# Sequence changes in a minibinder against bacterial hemerythrin

Target, bacterial hemerythrin: MSRFIEWSNELSVGIEEIDAQHQVLVDLLNQVHEAIQQRRTTEVTNDIIDRLEEYTRVHFAVEESLMRILHYPGYKRHKEEHEKLIAQLAELRAKMEAGKASISFELAHFLKVWLTKHIMEVDQHYVAHFLAQGIRPELDKDSRAKRFWWSLARTG

Starting binder: RRRRRRARLEELEAELEERLEQILEQPEKNGGDDPEQRREAVREAFRVFRKFFKLFARLLRRRRRR

The two are predicted to dock like this:
């Protein structure tokens, strides 16, 4: 069975811990799509979307905090992109609660397009700045950190 | 019970924000902005984020059945 989003090197931004966080988002979105395809209840699907939304908010806080620490010039515009996503997600979730199951596929598709485009086009700019500031691709060689993110990606 | 879970999430979010502001303040306290201090702040921020992701994941997972 093909994945809704297949992780590939094109989605890597070059910082291992950020890539791991993006992989968790991709995994959660694949879970949303699978739940819709399997005709799971609205309650089950919404629980997965709740997890995706909360993890997305925390992930955005990671990126925005790092941008502030490292004085990324594009911080304000990047934060505006994050705010737009959150607002659009809330709008689609409201439609889903009032509407038909087809809105669930619209929401999953929206998130797929947004996430992949944001990672491939927008996130690349701040990572280039981080690397120029001396941030290493393997931020910390501690295997504990690597195992932590891998466990989150597996369990979703 | 749902209000308690929502309140717990908000409490964690507020605690996370407080910890991040402390990290952001450290370079200013040293009277300047040193690249090594910024890199250390990044490492500390990731340690904080890993802690809070764990707590968020537990809270959301334990609330859900199946």
């Amino acid at each position: 069975m093909s994945r809704f989003i297949e992780w590939s090197n094109e989605l890597s931004v070059g910082i291992e811990e950020i890539d791991a966080q993006h992989q968790v988002l991709v995994d959660l979105l694949n879970q949303v799509h699978e739940a819709i395809q399997q005709r799971r209840t609205t309650e089950v699907t919404n629980d997965i979307i709740d997890r995706l939304e909360e993890y997305t908010r925390v992930h955005f806080a990671v990126e925005e905090s790092l941008m502030r620490i490292l004085h990324y010039p594009g911080y304000k515009r990047h934060k505006e992109e994050h705010e737009k996503l959150i607002a659009q997600l809330a709008e689609l979730r409201a439609k889903m609660e009032a509407g038909k199951a087809s809105i669930s596929f619209e929401l999953a598709h929206f998130l797929k397009v947004w996430l992949t485009k944001h990672i491939m086009e927008v996130d690349q700019h701040y990572v280039a700045h981080f690397l120029a500031q001396g941030i290493r691709p393997e931020l910390d060689k501690d295997s504990r950190a690597k195992r932590f993110w891998w466990s989150l990606a597996r369990t979703g | 019970r749902r209000r308690r879970r929502r309140a717990r999430l908000e409490e964690l979010e507020a605690e996370l924000e407080e910890r991040l502001e402390q990290i952001l303040e450290q370079p200013e306290k040293n009277g300047g902005d040193d690249p090594e201090q910024r890199r250390e702040a990044v490492r500390e921020a990731f340690r904080v984020f890993r802690k809070f992701f764990k707590l968020f994941a537990r809270l959301l997972r334990r609330r859900r059945r199946r």

All structures and outcomes here were computed rather than measured, with each swap's effect inferred from the predicted interface.

1. Taken together, E10R/E13R may well make the binder hold the target far more tightly. On the binder's first helix, E10 had made no steady contact and E13 had sat near the target's like-charged E54. Both arginines formed salt bridges with E54, and R13 also lay against target V58 and, despite the shared charge, R57. Turning repulsion into attraction probably explains the gain, though the credit cannot be divided between the swaps. This became the running best.

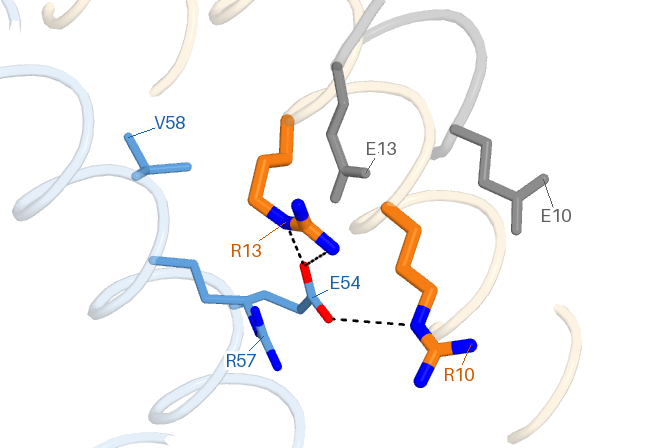
E10R/E13R beside target E54, R57 and V58, with old side chains gray, new ones orange and target residues blue. The close-ups each come from a single predicted structure, whose polar contacts are dashed; the description keeps to bonds found in a majority of the models.

2. With F46M/F53L, predicted binding weakened. Both positions lie on the second helix. M46 kept the target's E17 and L66 but exchanged I18 for V62, while L53 kept F148 and L152 but exchanged V24 and Y55 for V58 and W149. Aromatic rings may fill this largely hydrophobic surface better, although either swap could have been responsible. Both phenylalanines stayed.

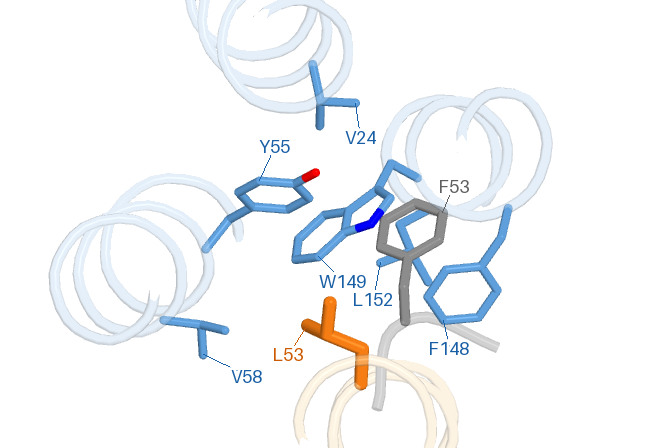
F53L among target V24, Y55, V58, F148, W149 and L152.

3. Applied to the running best, R6I/I23Q was predicted to be highly detrimental to binding. Binder R6 had formed salt bridges with the target's D50 and E53, whereas isoleucine merely rested against D50. Position 23 only grazed target I69 with either side chain. Removing a positive charge from an acidic patch seems the likelier cause, but it was not tested alone. The pair was dropped.

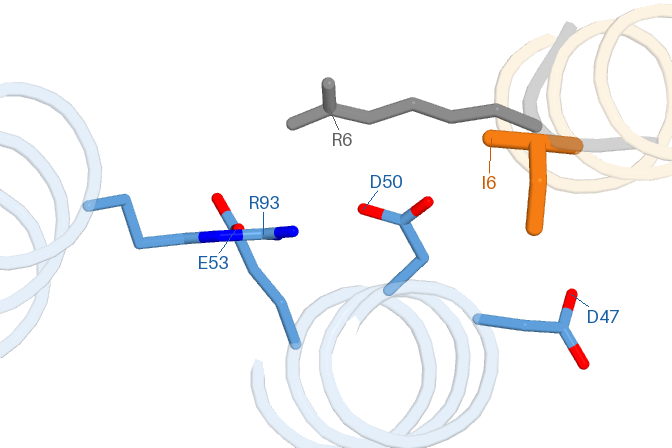
R6I near target D47, D50, E53 and R93.

4. The model placed R13N below the running best. Asparagine made a hydrogen bond to the target's E54 in place of the salt bridge and no longer lay against R57 and V58. The binder also shifted, losing some contacts between its N-terminal arginines and target D47 and D50. A short, neutral side chain apparently could not replace arginine's charge and reach, and R13 stayed.

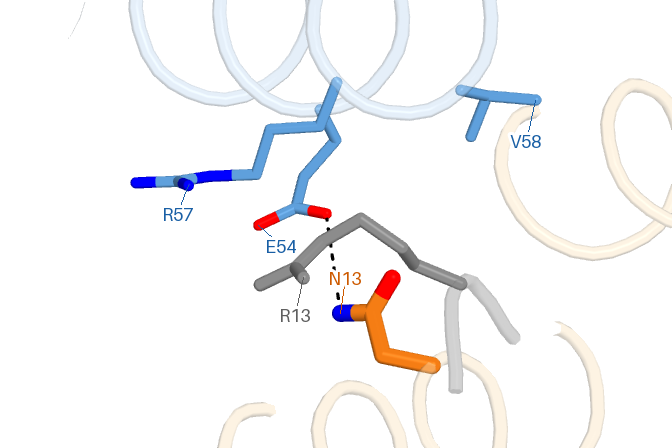
R13N beside target E54, R57 and V58.

5. Predicted engagement of the target by the R50Q variant was essentially unchanged. On the second helix, R50 had formed salt bridges with the target's E17 and D140, while glutamine offered a hydrogen bond to E17. That polar contact may have been enough, suggesting that this charge mattered little. The swap was not carried forward.

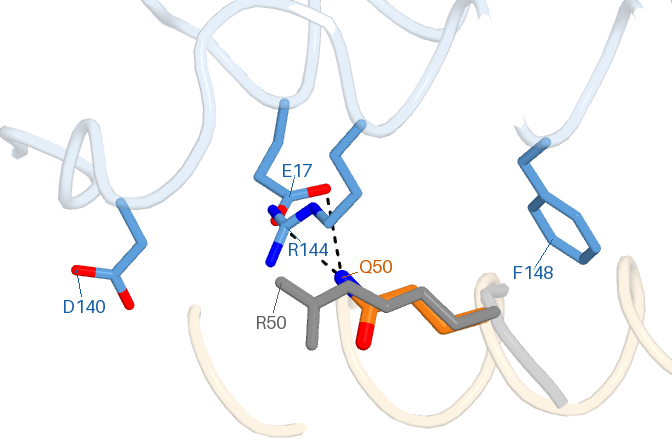
R50Q with target E17, D140, R144 and F148.

6. In the P27S variant, the binder's predicted hold on the target was stronger. The proline, at the end of the first helix, had made no steady contact, and serine only brushed the target's I69. Elsewhere, binder R38 gained a hydrogen bond to target Q133. Serine's own contact hardly explains the gain; removing proline may have let the backbone settle more favorably. This became the running best.

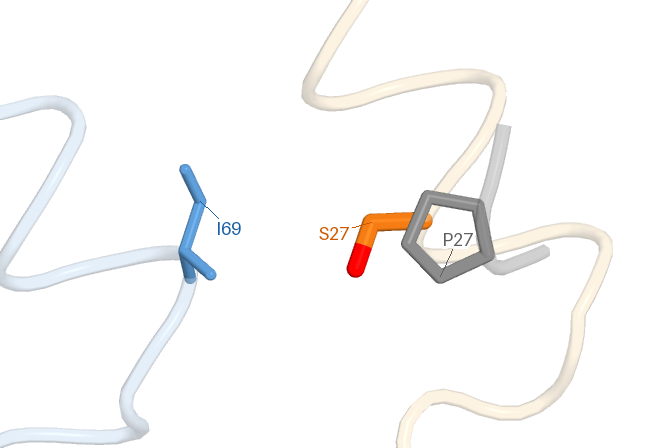
P27S near target I69.

7. The K54R/L60Q variant may well bind about as tightly as the running best. Binder K54 had lacked a steady partner, and arginine reached the target's F148. Near the end of the second helix, Q60 lay against target R51 as leucine had, and added a hydrogen bond to Q31. The extra contacts brought no clear benefit, and neither swap was kept.

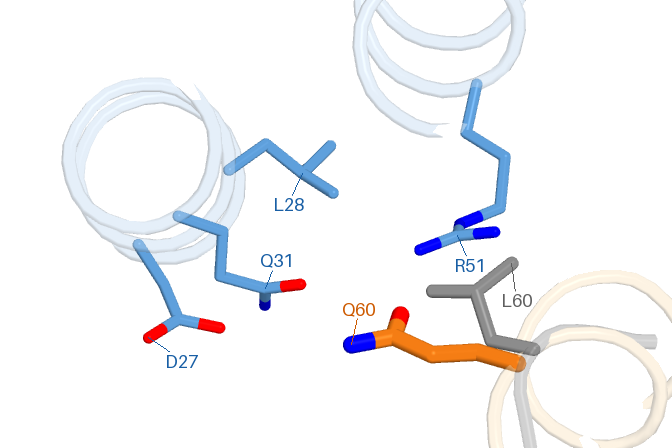
L60Q with target D27, L28, Q31 and R51.

8. With L60Q alone, predicted binding held steady. Glutamine again preserved the contact with the target's R51 and hydrogen-bonded to Q31. The position thus seemed to accept either a polar or a hydrophobic side chain, and K54R had probably contributed little in the previous step. L60 stayed.

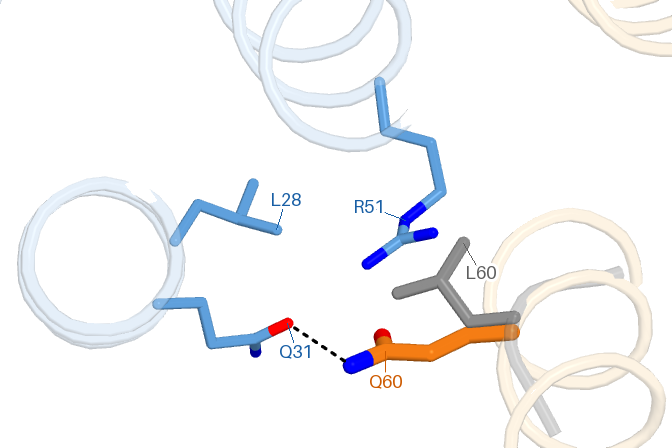
L60Q beside target L28, Q31 and R51.

9. V42G was predicted to be very damaging to binding. On the second helix, valine had nestled against the target's L66, L70 and I135. Glycine made only glancing contact there, and the binder shifted, with its L9, L16 and L20 each losing a contact. The swap probably emptied a hydrophobic anchor site, and glycine may also have loosened the helix. It was discarded.

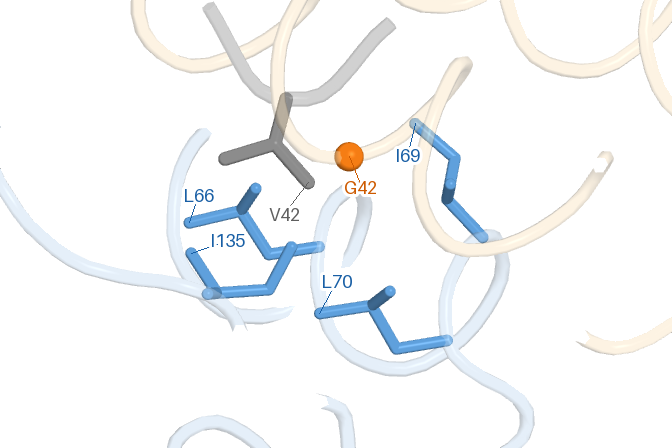
V42G among target L66, I69, L70 and I135.

10. The prediction for F56L fell far below the running best. The binder's phenylalanine had lain against target L28, R51 and Y55. Leucine kept Y55 but met E54 and V58 instead of the other two. Hydrophobicity alone seemed insufficient, with the ring's size and flat face probably needed to span this site. F56 stayed.

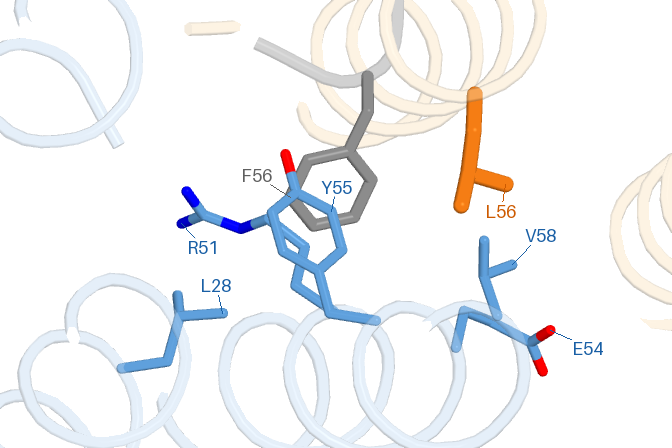
F56L with target L28, R51, E54, Y55 and V58.

11. Modelled engagement by the R13K/R39K variant waned sharply, although both swaps conserved charge. K13 still lay against the target's R57 and V58 but lost the salt bridge to E54, and binder L9 and R10 also lost their packing there. K39 kept target G134 and added I135. As in step 4, arginine at 13 seemed hard to replace, though R39K may share the blame. Neither was kept.

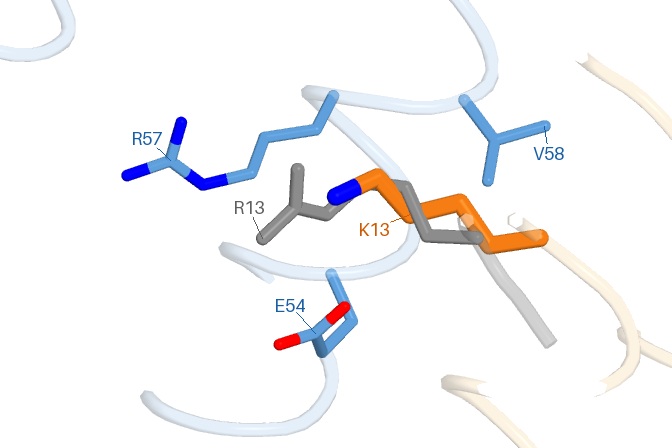
R13K beside target E54, R57 and V58.

12. In the R2D variant, the predicted hold on the target was weaker. At the binder's N-terminus, R2 had rested on target N46 and D47 and formed salt bridges with D50 and E97. Aspartate lost these and sat near the negative E43 and D47. Attraction had presumably become repulsion, and R2 stayed.

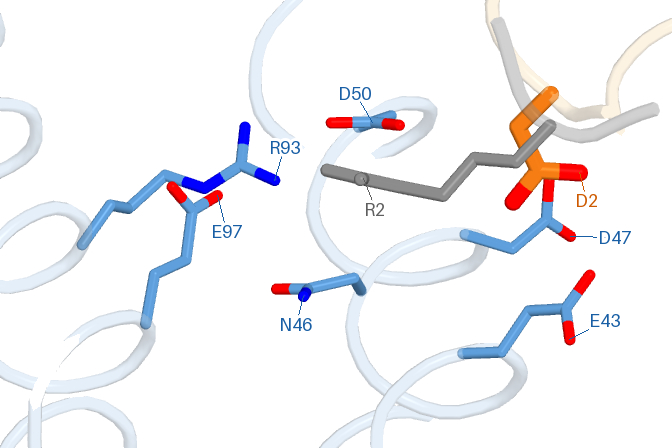
R2D near target E43, N46, D47, D50, R93 and E97.

13. S27T/E28L may well leave binding about level with the running best. Threonine gave up serine's faint contact with the target's I69, while position 28 went from grazing R68 to grazing H71. Both positions appeared peripheral, which fits the idea that step 6 owed more to losing proline than to serine itself. The pair was not adopted.

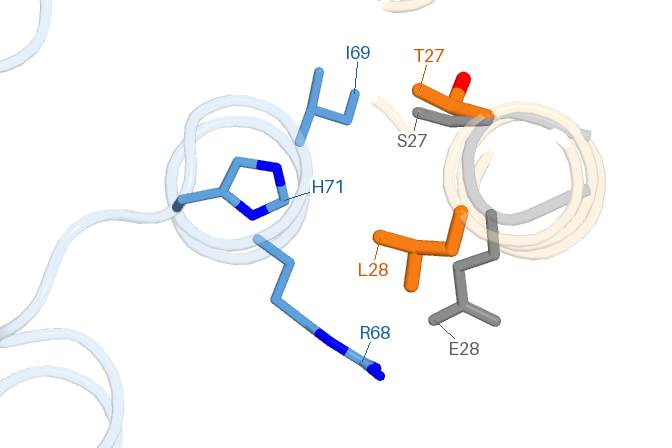
S27T/E28L near target R68, I69 and H71.

14. With R63Q, predicted binding stayed much the same. Near the binder's C-terminus, R63 had made no steady contact, and glutamine came to rest against the target's R51. This contact at the edge of the interface apparently added little, so R63 stayed.

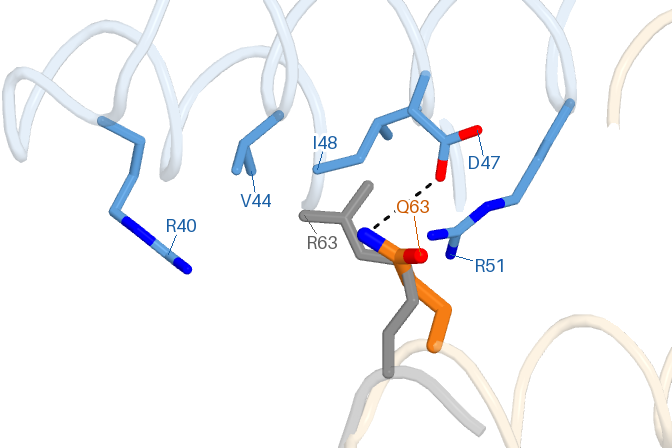
R63Q with target R40, V44, D47, I48 and R51.

15. A41D was predicted to be roughly neutral for binding. On the second helix, aspartate lay against the target's I69 just as alanine had, and binder E28 gained a salt bridge to target R68. A charge beside a hydrophobic residue is often costly, so this position may be partly exposed to solvent. The swap was not kept.

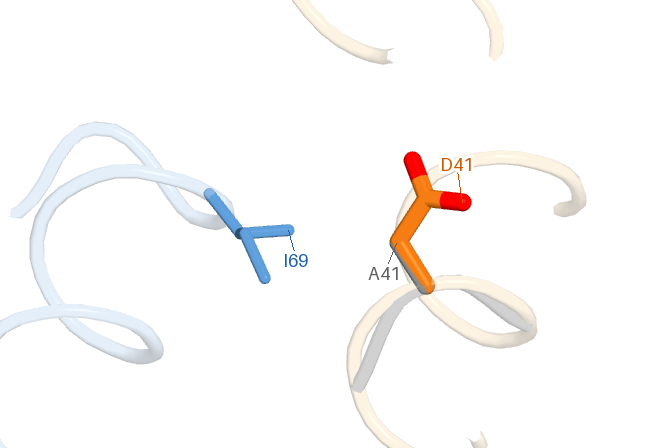
A41D beside target I69.

16. The model put L16F/L20T far below the running best. On the first helix, L16 had covered the target's V58, and L20 had covered A61, V62 and S65. The bulkier F16 moved onto A61 and V62, while the smaller, polar T20 only skimmed S65. The leucines probably fitted this stretch better, though the two swaps were not separated. Both were discarded.

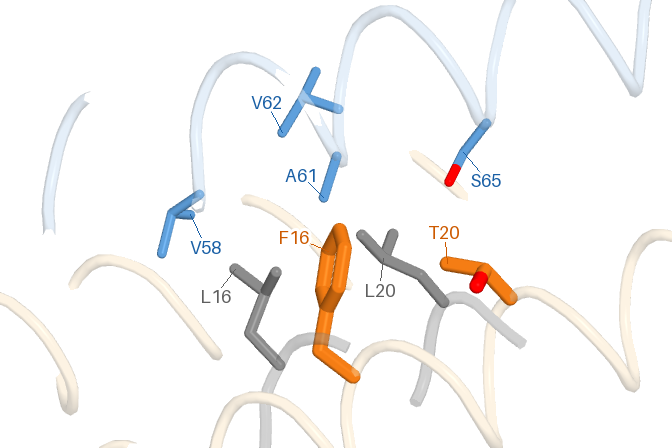
L16F/L20T with target V58, A61, V62 and S65.

The overall best came from step 6 and carried E10R/E13R/P27S. It was predicted to bind far better than the starting binder, with a confidently modelled interface.

Final binder: RRRRRRARLRELRAELEERLEQILEQSEKNGGDDPEQRREAVREAFRVFRKFFKLFARLLRRRRRR

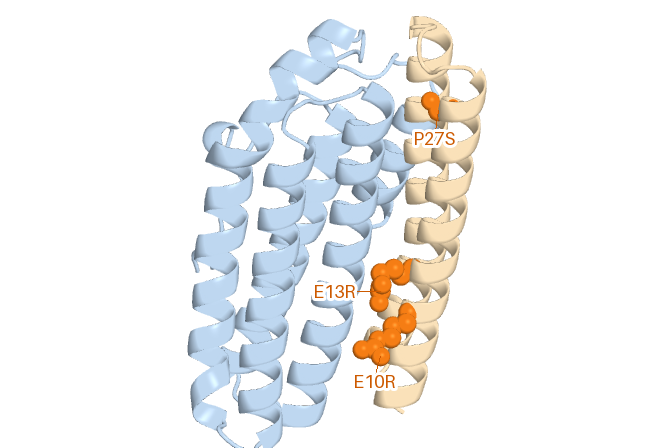
The final complex, with the target pale blue, the binder pale orange and side chains that differ from the start as orange spheres.

Against this target, the predictions favor a positively charged start to the first helix, with arginines at binder positions 2, 6, 10 and 13 facing the target's acidic D47, D50, E53 and E54. Single swaps support this at 2 and 13, while the evidence at 6 and 10 comes from pairs. Acidic residues are best avoided along this face, and even lysine is a doubtful substitute at 13.

The predictions also favor well-fitted hydrophobic side chains: valine at binder position 42 against target L66, L70 and I135, and phenylalanine at 56 against L28, R51 and Y55. Shrinking either was very costly in the model. Paired swaps suggest keeping the leucines at 16 and 20 and the phenylalanines at 46 and 53 as well. Position 27 appears to prefer a small polar residue to proline. Binder positions 28, 41, 50, 54, 60 and 63 tolerated the changes tried, and extra contacts there brought no clear predicted gain.